The binder covers a surface made of an exposed β-strand, the helix beside it and a nearby loop. This surface belongs to an Asp23/Gls24 family envelope stress response protein from Actinomycetota, and the binder is a nanobody. All the structures and binding effects described here are computed, and none has been measured.

Target sequence: MKDDLKGEGVEISREAVATLAAQAASAVPGVAACQQKTVESITSRVKREFVHKGVKVEREDGSYRLSVYLRVCYGVNLPSLAYEVARKVKDYVEGLTEVAVDEVEVVIEDVEMPD

Starting nanobody: EVQLVESGGGLVQAGGSLRLSCAASGFTFGIYAMGWYRQAPGKQRVVVASISSDGTTEYSNSVKGRFTISRDNAKNTVYLQMNSLKPEDTAVYYCAKLVLISYGGIRIYIIYWGQGTQVTVSS

This is the structural model for those sequences.
Amino acid sequence: MKDDLKGEGVEISREAVATLAAQAASAVPGVAACQQKTVESITSRVKREFVHKGVKVEREDGSYRLSVYLRVCYGVNLPSLAYEVARKVKDYVEGLTEVAVDEVEVVIEDVEMPD
Amino acid sequence: EVQLVESGGGLVQAGGSLRLSCAASGFTFGIYAMGWYRQAPGKQRVVVASISSDGTTEYSNSVKGRFTISRDNAKNTVYLQMNSLKPEDTAVYYCAKLVLISYGGIRIYIIYWGQGTQVTVSS
Repeated sequence: MKDDLKGEGVEISREAVATLAAQAASAVPGVAACQQKTVESITSRVKREFVHKGVKVEREDGSYRLSVYLRVCYGVNLPSLAYEVARKVKDYVEGLTEVAVDEVEVVIEDVEMPD
Repeated sequence: EVQLVESGGGLVQAGGSLRLSCAASGFTFGIYAMGWYRQAPGKQRVVVASISSDGTTEYSNSVKGRFTISRDNAKNTVYLQMNSLKPEDTAVYYCAKLVLISYGGIRIYIIYWGQGTQVTVSS
């Protein structure tokens, strides 16, 4: 591995980061889908044009801030599920990108009903 | 079980007023933020107004000055007073319970929805 190639040639696109985050989120039991339902969330006044696979990716001061929008299964403990999603997303993205994730925002705005 | 039941919708002439109510049950009402959202046919659901547990309010720009959100914690009820109504206010209005939880670098937002109430503003 050449230092010049590794340090200079690798920038992970927002789409790729969003894909990694969505993969990690979808792997958590109780997550039904990773998708955005509302246009203006109570969680942010800042609009992002580049939502990919239900994930917003912001890069700030050399780190990521991620927002993950979820549809979840009926009957799960929502705060616990959201916390597990946030931790898995942070660990997975940091592990694969080697870029710090300073904030993970998990937004649950839909519940999949049984049947 | 969280239950949110909206009422007070209907047909109204432009320039008129309506007051929406949302009766809440199944949770400790006074400690959660509440909101009103609306969804016009074929469009995504958008925030109209929110009110924190301490009474602090926020409004979308399209309704600021015309709509007022309020809450009565003794009655477990949130209200939306809608004045100077316009045809573009026509939508299904949804009451929402808003849960914010923060864990150092992790922010969790959970939105619980009511069934919705139709508001139709004729010209």

Residues are numbered sequentially along each chain, without an antibody numbering scheme. In the starting model, the nanobody's third binding loop, CDR3, lies alongside the target strand and makes backbone hydrogen bonds to target Val104, Val106 and Ile108. Its side chains alternate between two faces. Binder Ile106, Ile108 and Ile110 point toward the helix, while binder Arg107, Tyr109 and Ile111 lie over the strand's other face. The nanobody framework meets the target loop around Val39. Each round edits the current lead, the best design so far, which at first is the starting nanobody.

Round 1 makes Y109A and I110A, and the calculation strongly disfavors the pair. In the current lead, binder Tyr109 rests on target Thr43, Glu105 and Val107, and binder Ile110 fits against target Leu78, Pro79 and Ile108. With two alanines, no reliable complex is predicted. Alanine can still form backbone hydrogen bonds, so the result suggests that strand pairing also needs support from side chains.

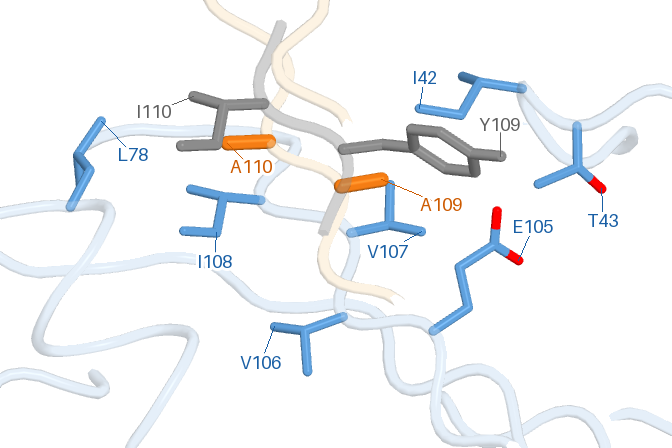
Y109A and I110A are shown with old side chains in gray, new ones in orange and target residues, including Thr43, Leu78, Val107 and Ile108, in blue. These views use one predicted model apiece and draw its polar contacts as dashes; the discussion ignores those that don't recur across predictions.

Round 2 combines L98D, R107P and Y112T, which are strongly disfavored. Binder Arg107 forms salt bridges with target Glu103 and Glu105 and backbone hydrogen bonds with Val104 and Val106. Binder Tyr112 touches target Leu78, while Leu98 has no consistent partner. The variant cannot be placed with confidence. Proline is a plausible cause, since it removes a backbone NH in the middle of the paired strand, but the other edits may contribute.

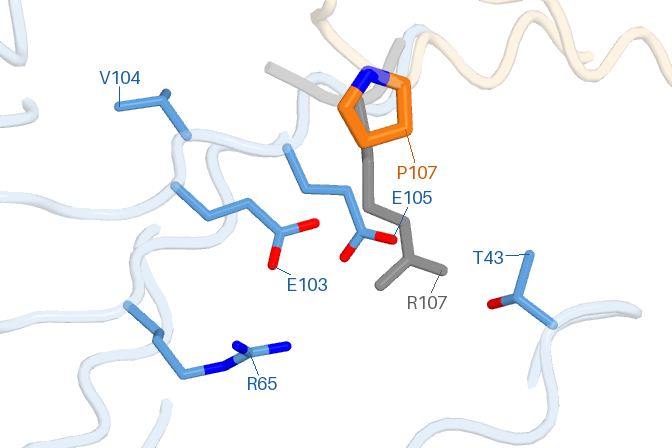
R107P is shown beside target Glu103, Val104 and Glu105.

In round 3, Y59P, I106L and I110Q are heavily disfavored by the calculation. Binder Ile106 normally covers target Tyr83 and Ala86, whereas Tyr59, in CDR2, makes no lasting contact. The edited nanobody has no well-defined position on the target. Glutamine would bring a polar amide to the nonpolar patch around target Leu78, and proline could disturb the nanobody's own fold.

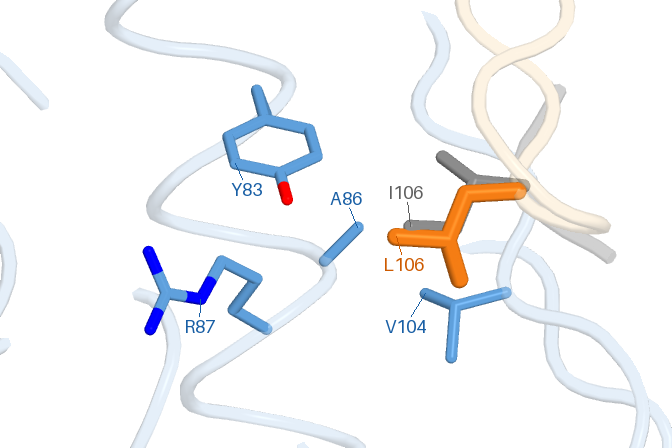
I106L appears with target Tyr83, Ala86, Arg87 and Val104.

Round 4 introduces I106W, R107H and Y112W, a set disfavored by a wide margin. The prediction yields no trustworthy arrangement, so the new contacts are unknown. Tryptophan may be too bulky for the place binder Ile106 occupies on the helix, and a mostly neutral histidine is unlikely to reproduce the arginine's salt bridges.

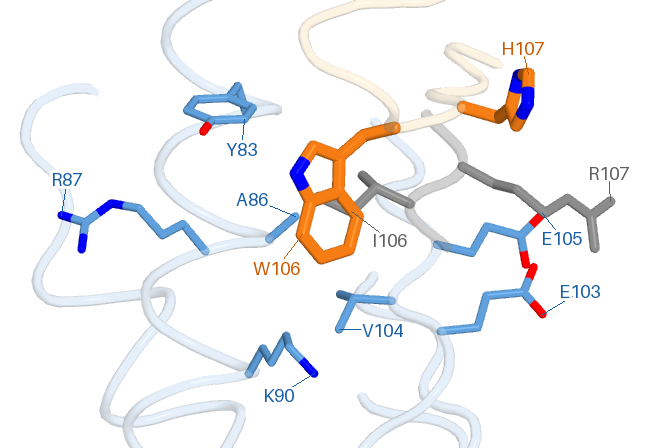
I106W and R107H are drawn with target Tyr83, Ala86, Glu103 and Glu105.

Round 5 pairs I110F with I111Y, and the result is strongly disfavored. Binder Ile111 makes a backbone hydrogen bond to target Ile108 and touches Glu109, while its neighbor Ile110 faces the helix. Replacing both with aromatic residues leaves the binding mode unresolved, perhaps because the rings crowd this end of the paired strands.

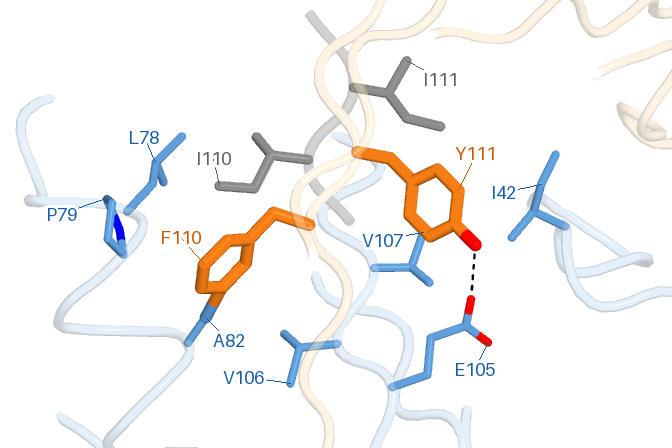
I110F and I111Y are shown near target Leu78, Pro79, Ala82 and Val107.

Round 6 brings Y59S, I108V and I111P, which the calculation also strongly disfavors. No dependable complex emerges. Valine shortens the binder side chain that reaches target Ala82 and Tyr83, and proline at binder position 111 constrains a backbone that bonds to the target strand. Either could matter, and the effect of Y59S cannot be separated from theirs.

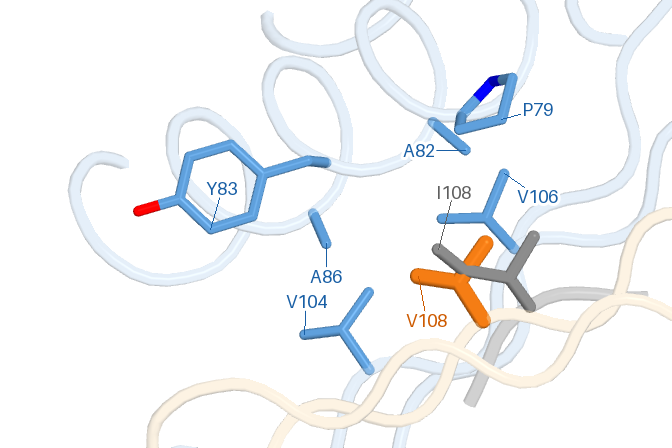
Binder edit I108V appears among target Pro79, Ala82, Tyr83 and Ala86.

The edits of round 7, I101Y and I110M, are sharply disfavored. Both original isoleucines touch target Pro79, and without them the model finds no convincing placement. Methionine is hydrophobic but flexible and unbranched, so shape may matter here as well as hydrophobicity. The larger tyrosine could equally be responsible.

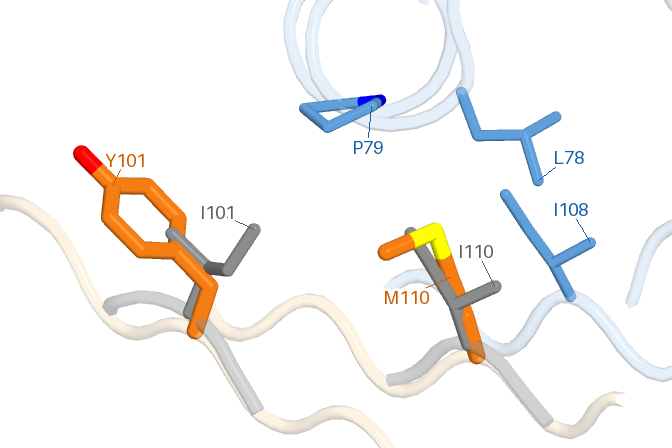
I110M and I101Y are drawn with target Leu78, Pro79 and Ile108.

Round 8 makes L98V and Y109I. The calculation favors this variant, and it becomes the current lead. Binder Ile109 retains the backbone hydrogen bonds to target Val106 and Ile108 and still lies against Glu105 and Val107, though it lacks the tyrosine's contact with Thr43. Binder residue 98 has no regular target contact in either form. No added contact explains the gain. One possibility is that β-branched isoleucine, which suits an extended backbone, steadies the strand while preserving its nonpolar packing.

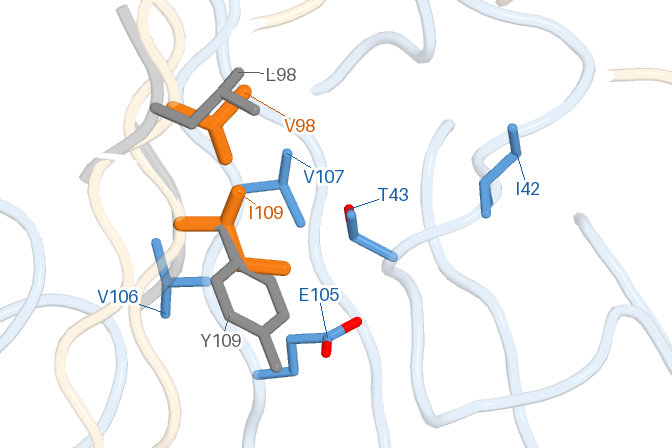
Y109I and L98V are shown with target Ile42, Thr43, Glu105 and Val107.

Round 9 applies E58K, I109Y and I110F to this new lead and is strongly disfavored. Binder Glu58 had been resting on target Ile42, but the variant's contacts cannot be assigned reliably. The set reverses a charge near the target loop, undoes one of the preceding edits and again puts a ring where binder Ile110 meets the helix.

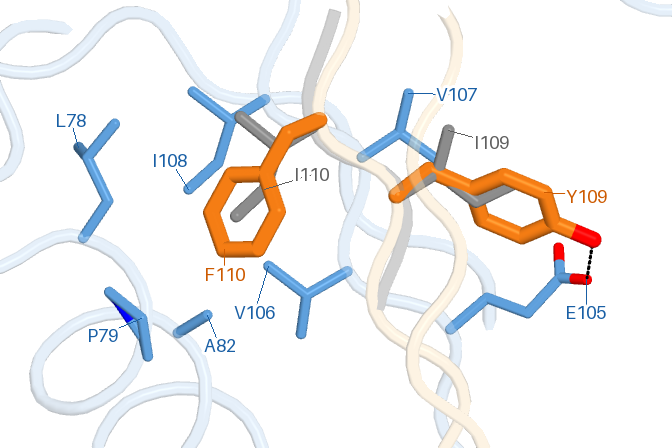
I109Y and I110F appear beside target Leu78, Pro79, Glu105 and Val107.

With I106L and I110F, round 10 is heavily disfavored as well. Both binder positions face the helix and both stay hydrophobic, yet no credible complex is predicted. All three variants carrying Phe110 share this fate, which suggests a poor fit against target Leu78 and Pro79, although the edit is never made alone.

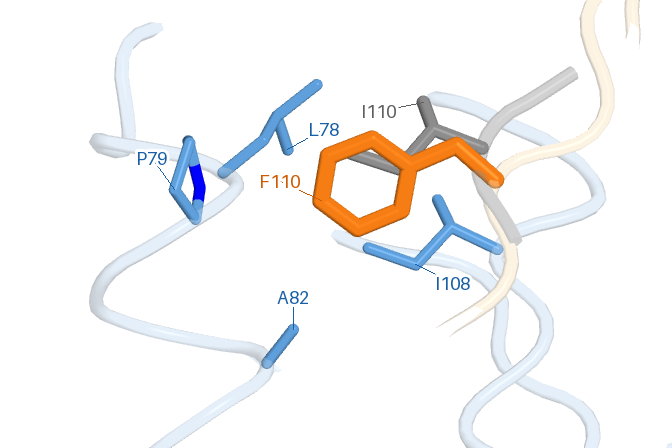
I110F is shown against target Leu78, Pro79, Ala82 and Ile108.

Round 11 combines V98L, G105P and R107F, which are favored by the calculation and carried forward. The restored Leu98 makes no consistent target contact. Binder Pro105 keeps the backbone hydrogen bond to target Val104, as proline can through its carbonyl oxygen, and it may stiffen the loop. Binder Phe107 preserves the strand pairing and the packing against target Glu103 and Glu105. It gives up a salt bridge to Glu105, but also removes a positive charge that sat close to target Arg45 in the previous lead. Elsewhere, binder Val47 gains a contact with target Ser41. Reduced repulsion and reduced flexibility are both reasonable explanations.

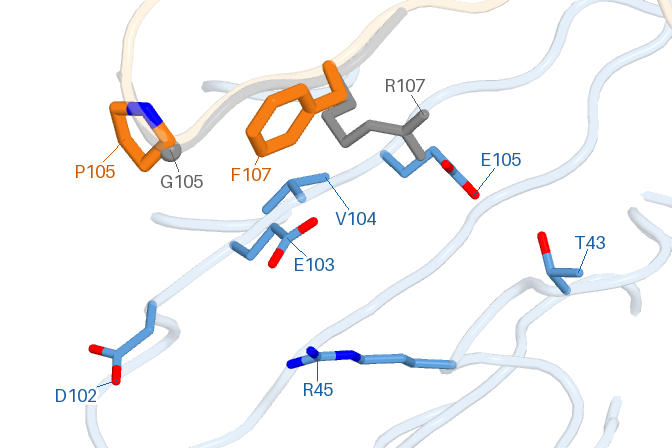
R107F and G105P are drawn with target Arg45, Glu103, Val104 and Glu105.

Round 12 introduces I106T and I109T, and the calculation disfavors them strongly. Binder Thr106 still touches target Ala86 but loses Tyr83. Binder Thr109 keeps its backbone bonds and forms a hydrogen bond with target Glu105. Binder Ile111 picks up target Val107, while binder Val47 loses Ser41. Threonine is β-branched like isoleucine but smaller and polar, so branching and an added hydrogen bond apparently cannot replace the lost nonpolar surface.

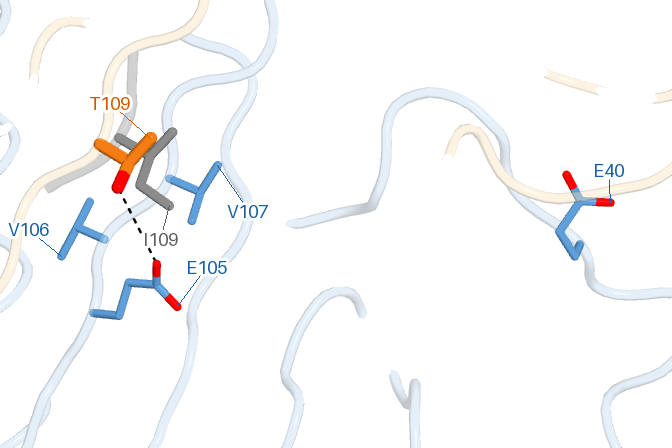
I109T appears with target Glu40, Glu105, Val106 and Val107.

In round 13, P105R and I108W are disfavored by a large margin. The nanobody no longer has a clear predicted position. Binder Ile108 sits against target Ala82 and Tyr83 in the middle of the helix contact, where an indole ring may not fit. Arginine also removes whatever restraint Pro105 provides.

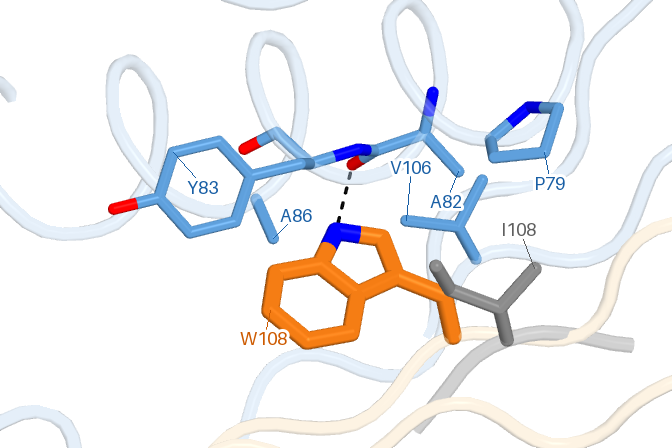
Binder edit I108W is shown among target Pro79, Ala82, Tyr83, Ala86 and Val106.

Round 14 makes Y103W and F107W, a strongly disfavored pair. Binder Trp103 keeps the tyrosine's contact with target Tyr83 and adds Pro79. Binder Trp107 stays paired to the strand and in touch with target Glu105, but exchanges Glu103 for Arg45. At the target loop, binder Leu98 gains Ile42 and binder Val47 loses Ser41. These modest shifts do not readily account for so large a drop.

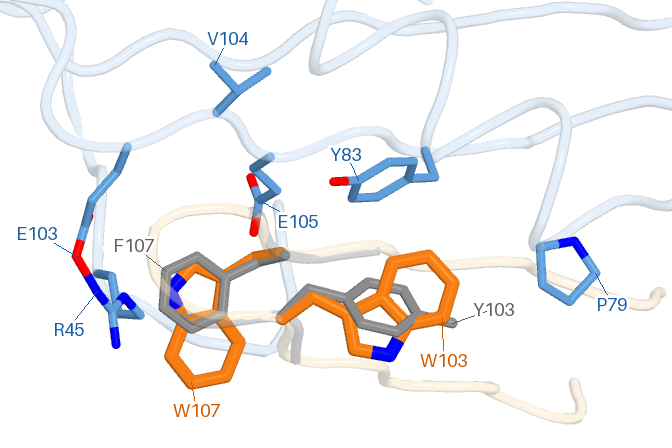
F107W and Y103W are drawn with target Arg45, Pro79, Tyr83 and Glu105.

Round 15 tests P105F and F107V, which the calculation disfavors. Binder Phe105 adds packing against target Ala86, Arg87, Lys90 and Val104, and binder Val107 keeps the partners of the ring it replaces. Binder Leu98 again reaches target Ile42. However, binder Ile108 loses target Tyr83, and binder Val47 loses Ser41. The new ring may win its contacts at the expense of the fit elsewhere.

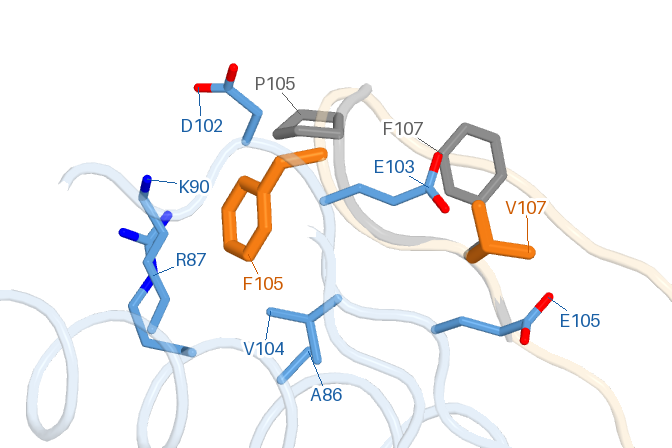
F107V and P105F appear near target Ala86, Arg87, Lys90, Glu103 and Glu105.

Round 16, with P105L and I110L, is strongly disfavored. Binder Leu105 keeps the backbone bond and touches target Asp102, and binder Leu110 meets the same target residues as isoleucine did. Binder Ile111 and Tyr112 even gain contacts with target Val107 and Leu78, respectively. The contacts therefore do not explain the result. The cost may lie in losing proline's rigidity or isoleucine's shape and strand preference.

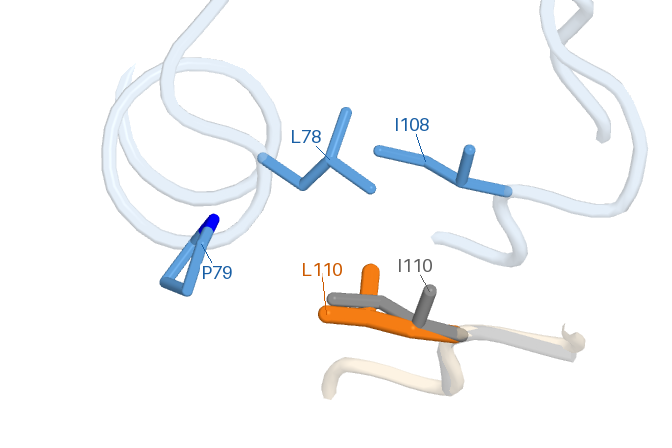
I110L is shown with target Leu78, Pro79 and Ile108.

Round 17 makes I31D and Y59G. The pair is favored by the calculation and joins the current lead. Binder residue 31, in CDR1, has no persistent target contact before or after, and residue 59 only grazes target Ile42 in either form. Direct contacts offer no explanation, so any benefit may act through the nanobody's own conformation.

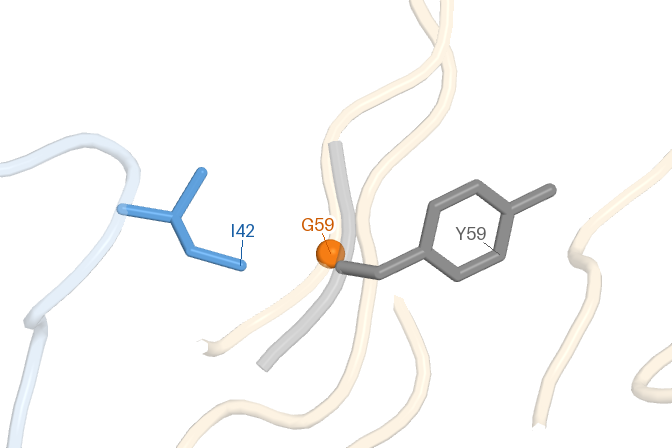
Y59G is drawn beside target Ile42.

Round 18 combines I101L, I106V and I111L, and the calculation disfavors them, leaving the current lead in place. Binder Leu101 still touches target Pro79, and binder Val106 still covers Tyr83 and Ala86. Binder Leu111 keeps its backbone bond and adds a contact with target Glu109. The losses appear in the framework: binder Tyr37 loses a hydrogen bond to target Glu40, binder Arg45 a backbone bond to target Lys37, and binder Val46 its packing against target Val39. Conservative CDR3 edits may thus shift how the whole nanobody sits.

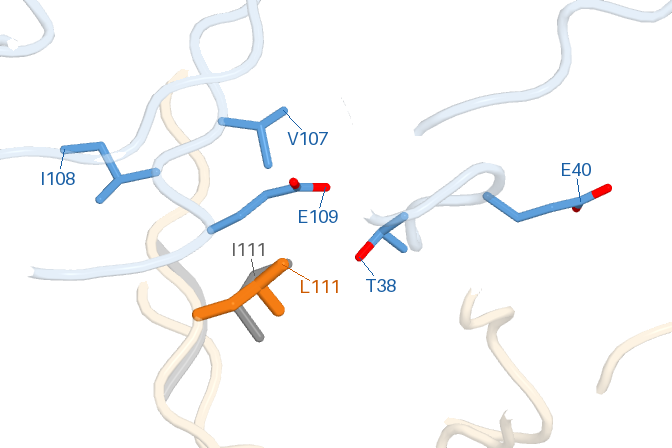
I111L appears with target Thr38, Glu40, Val107, Ile108 and Glu109.

The best design overall is the lead from round 17, which the calculation strongly favors over the start and models with a confident interface. It carries I31D, Y59G, G105P, R107F and Y109I, with position 98 back at its original leucine.

Final nanobody: EVQLVESGGGLVQAGGSLRLSCAASGFTFGDYAMGWYRQAPGKQRVVVASISSDGTTEGSNSVKGRFTISRDNAKNTVYLQMNSLKPEDTAVYYCAKLVLISYGPIFIIIIYWGQGTQVTVSS

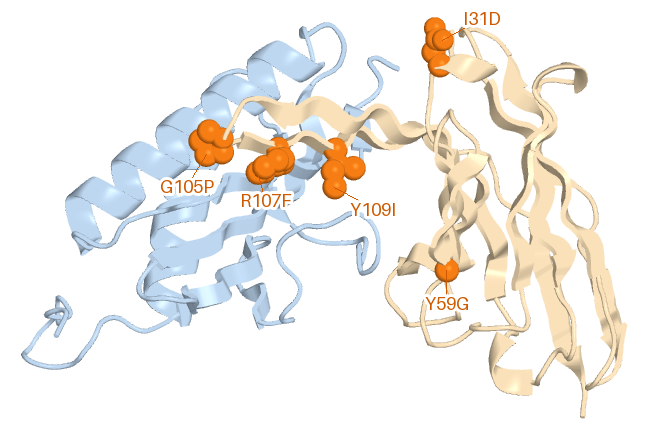
The whole final complex is shown with the target in pale blue, the binder in pale orange and the side chains that differ from the start as orange spheres.

Against this target, the predictions favor a CDR3 that extends the β-sheet, with the backbone of binder positions 105, 107, 109 and 111 bonded to target Val104, Val106 and Ile108. On the helix side, they favor isoleucine at binder positions 106, 108 and 110, covering the surface from target Leu78 to Ala86 with help from binder Ile101 and Tyr103. On the opposite face, the preferred combination has phenylalanine at 107, uncharged beside target Arg45, and isoleucine at 109 over target Val107. Proline suits position 105, where the pairing begins. Binder Tyr37, Gln44 through Val47, and Trp113 provide a second contact area on the target loop, which appears worth preserving.

Because the edits come in groups, these preferences for individual residues remain inferences. The predictions disfavor variants with proline within the paired strand at 107 or 111, with small or polar replacements for its isoleucines, or with large rings at 106, 108 or 110. Every variant that replaces binder Ile110, even with leucine, is strongly disfavored. What they favor is an intact strand with compact, branched, nonpolar side chains facing the helix, even over alternatives that touch more of the target.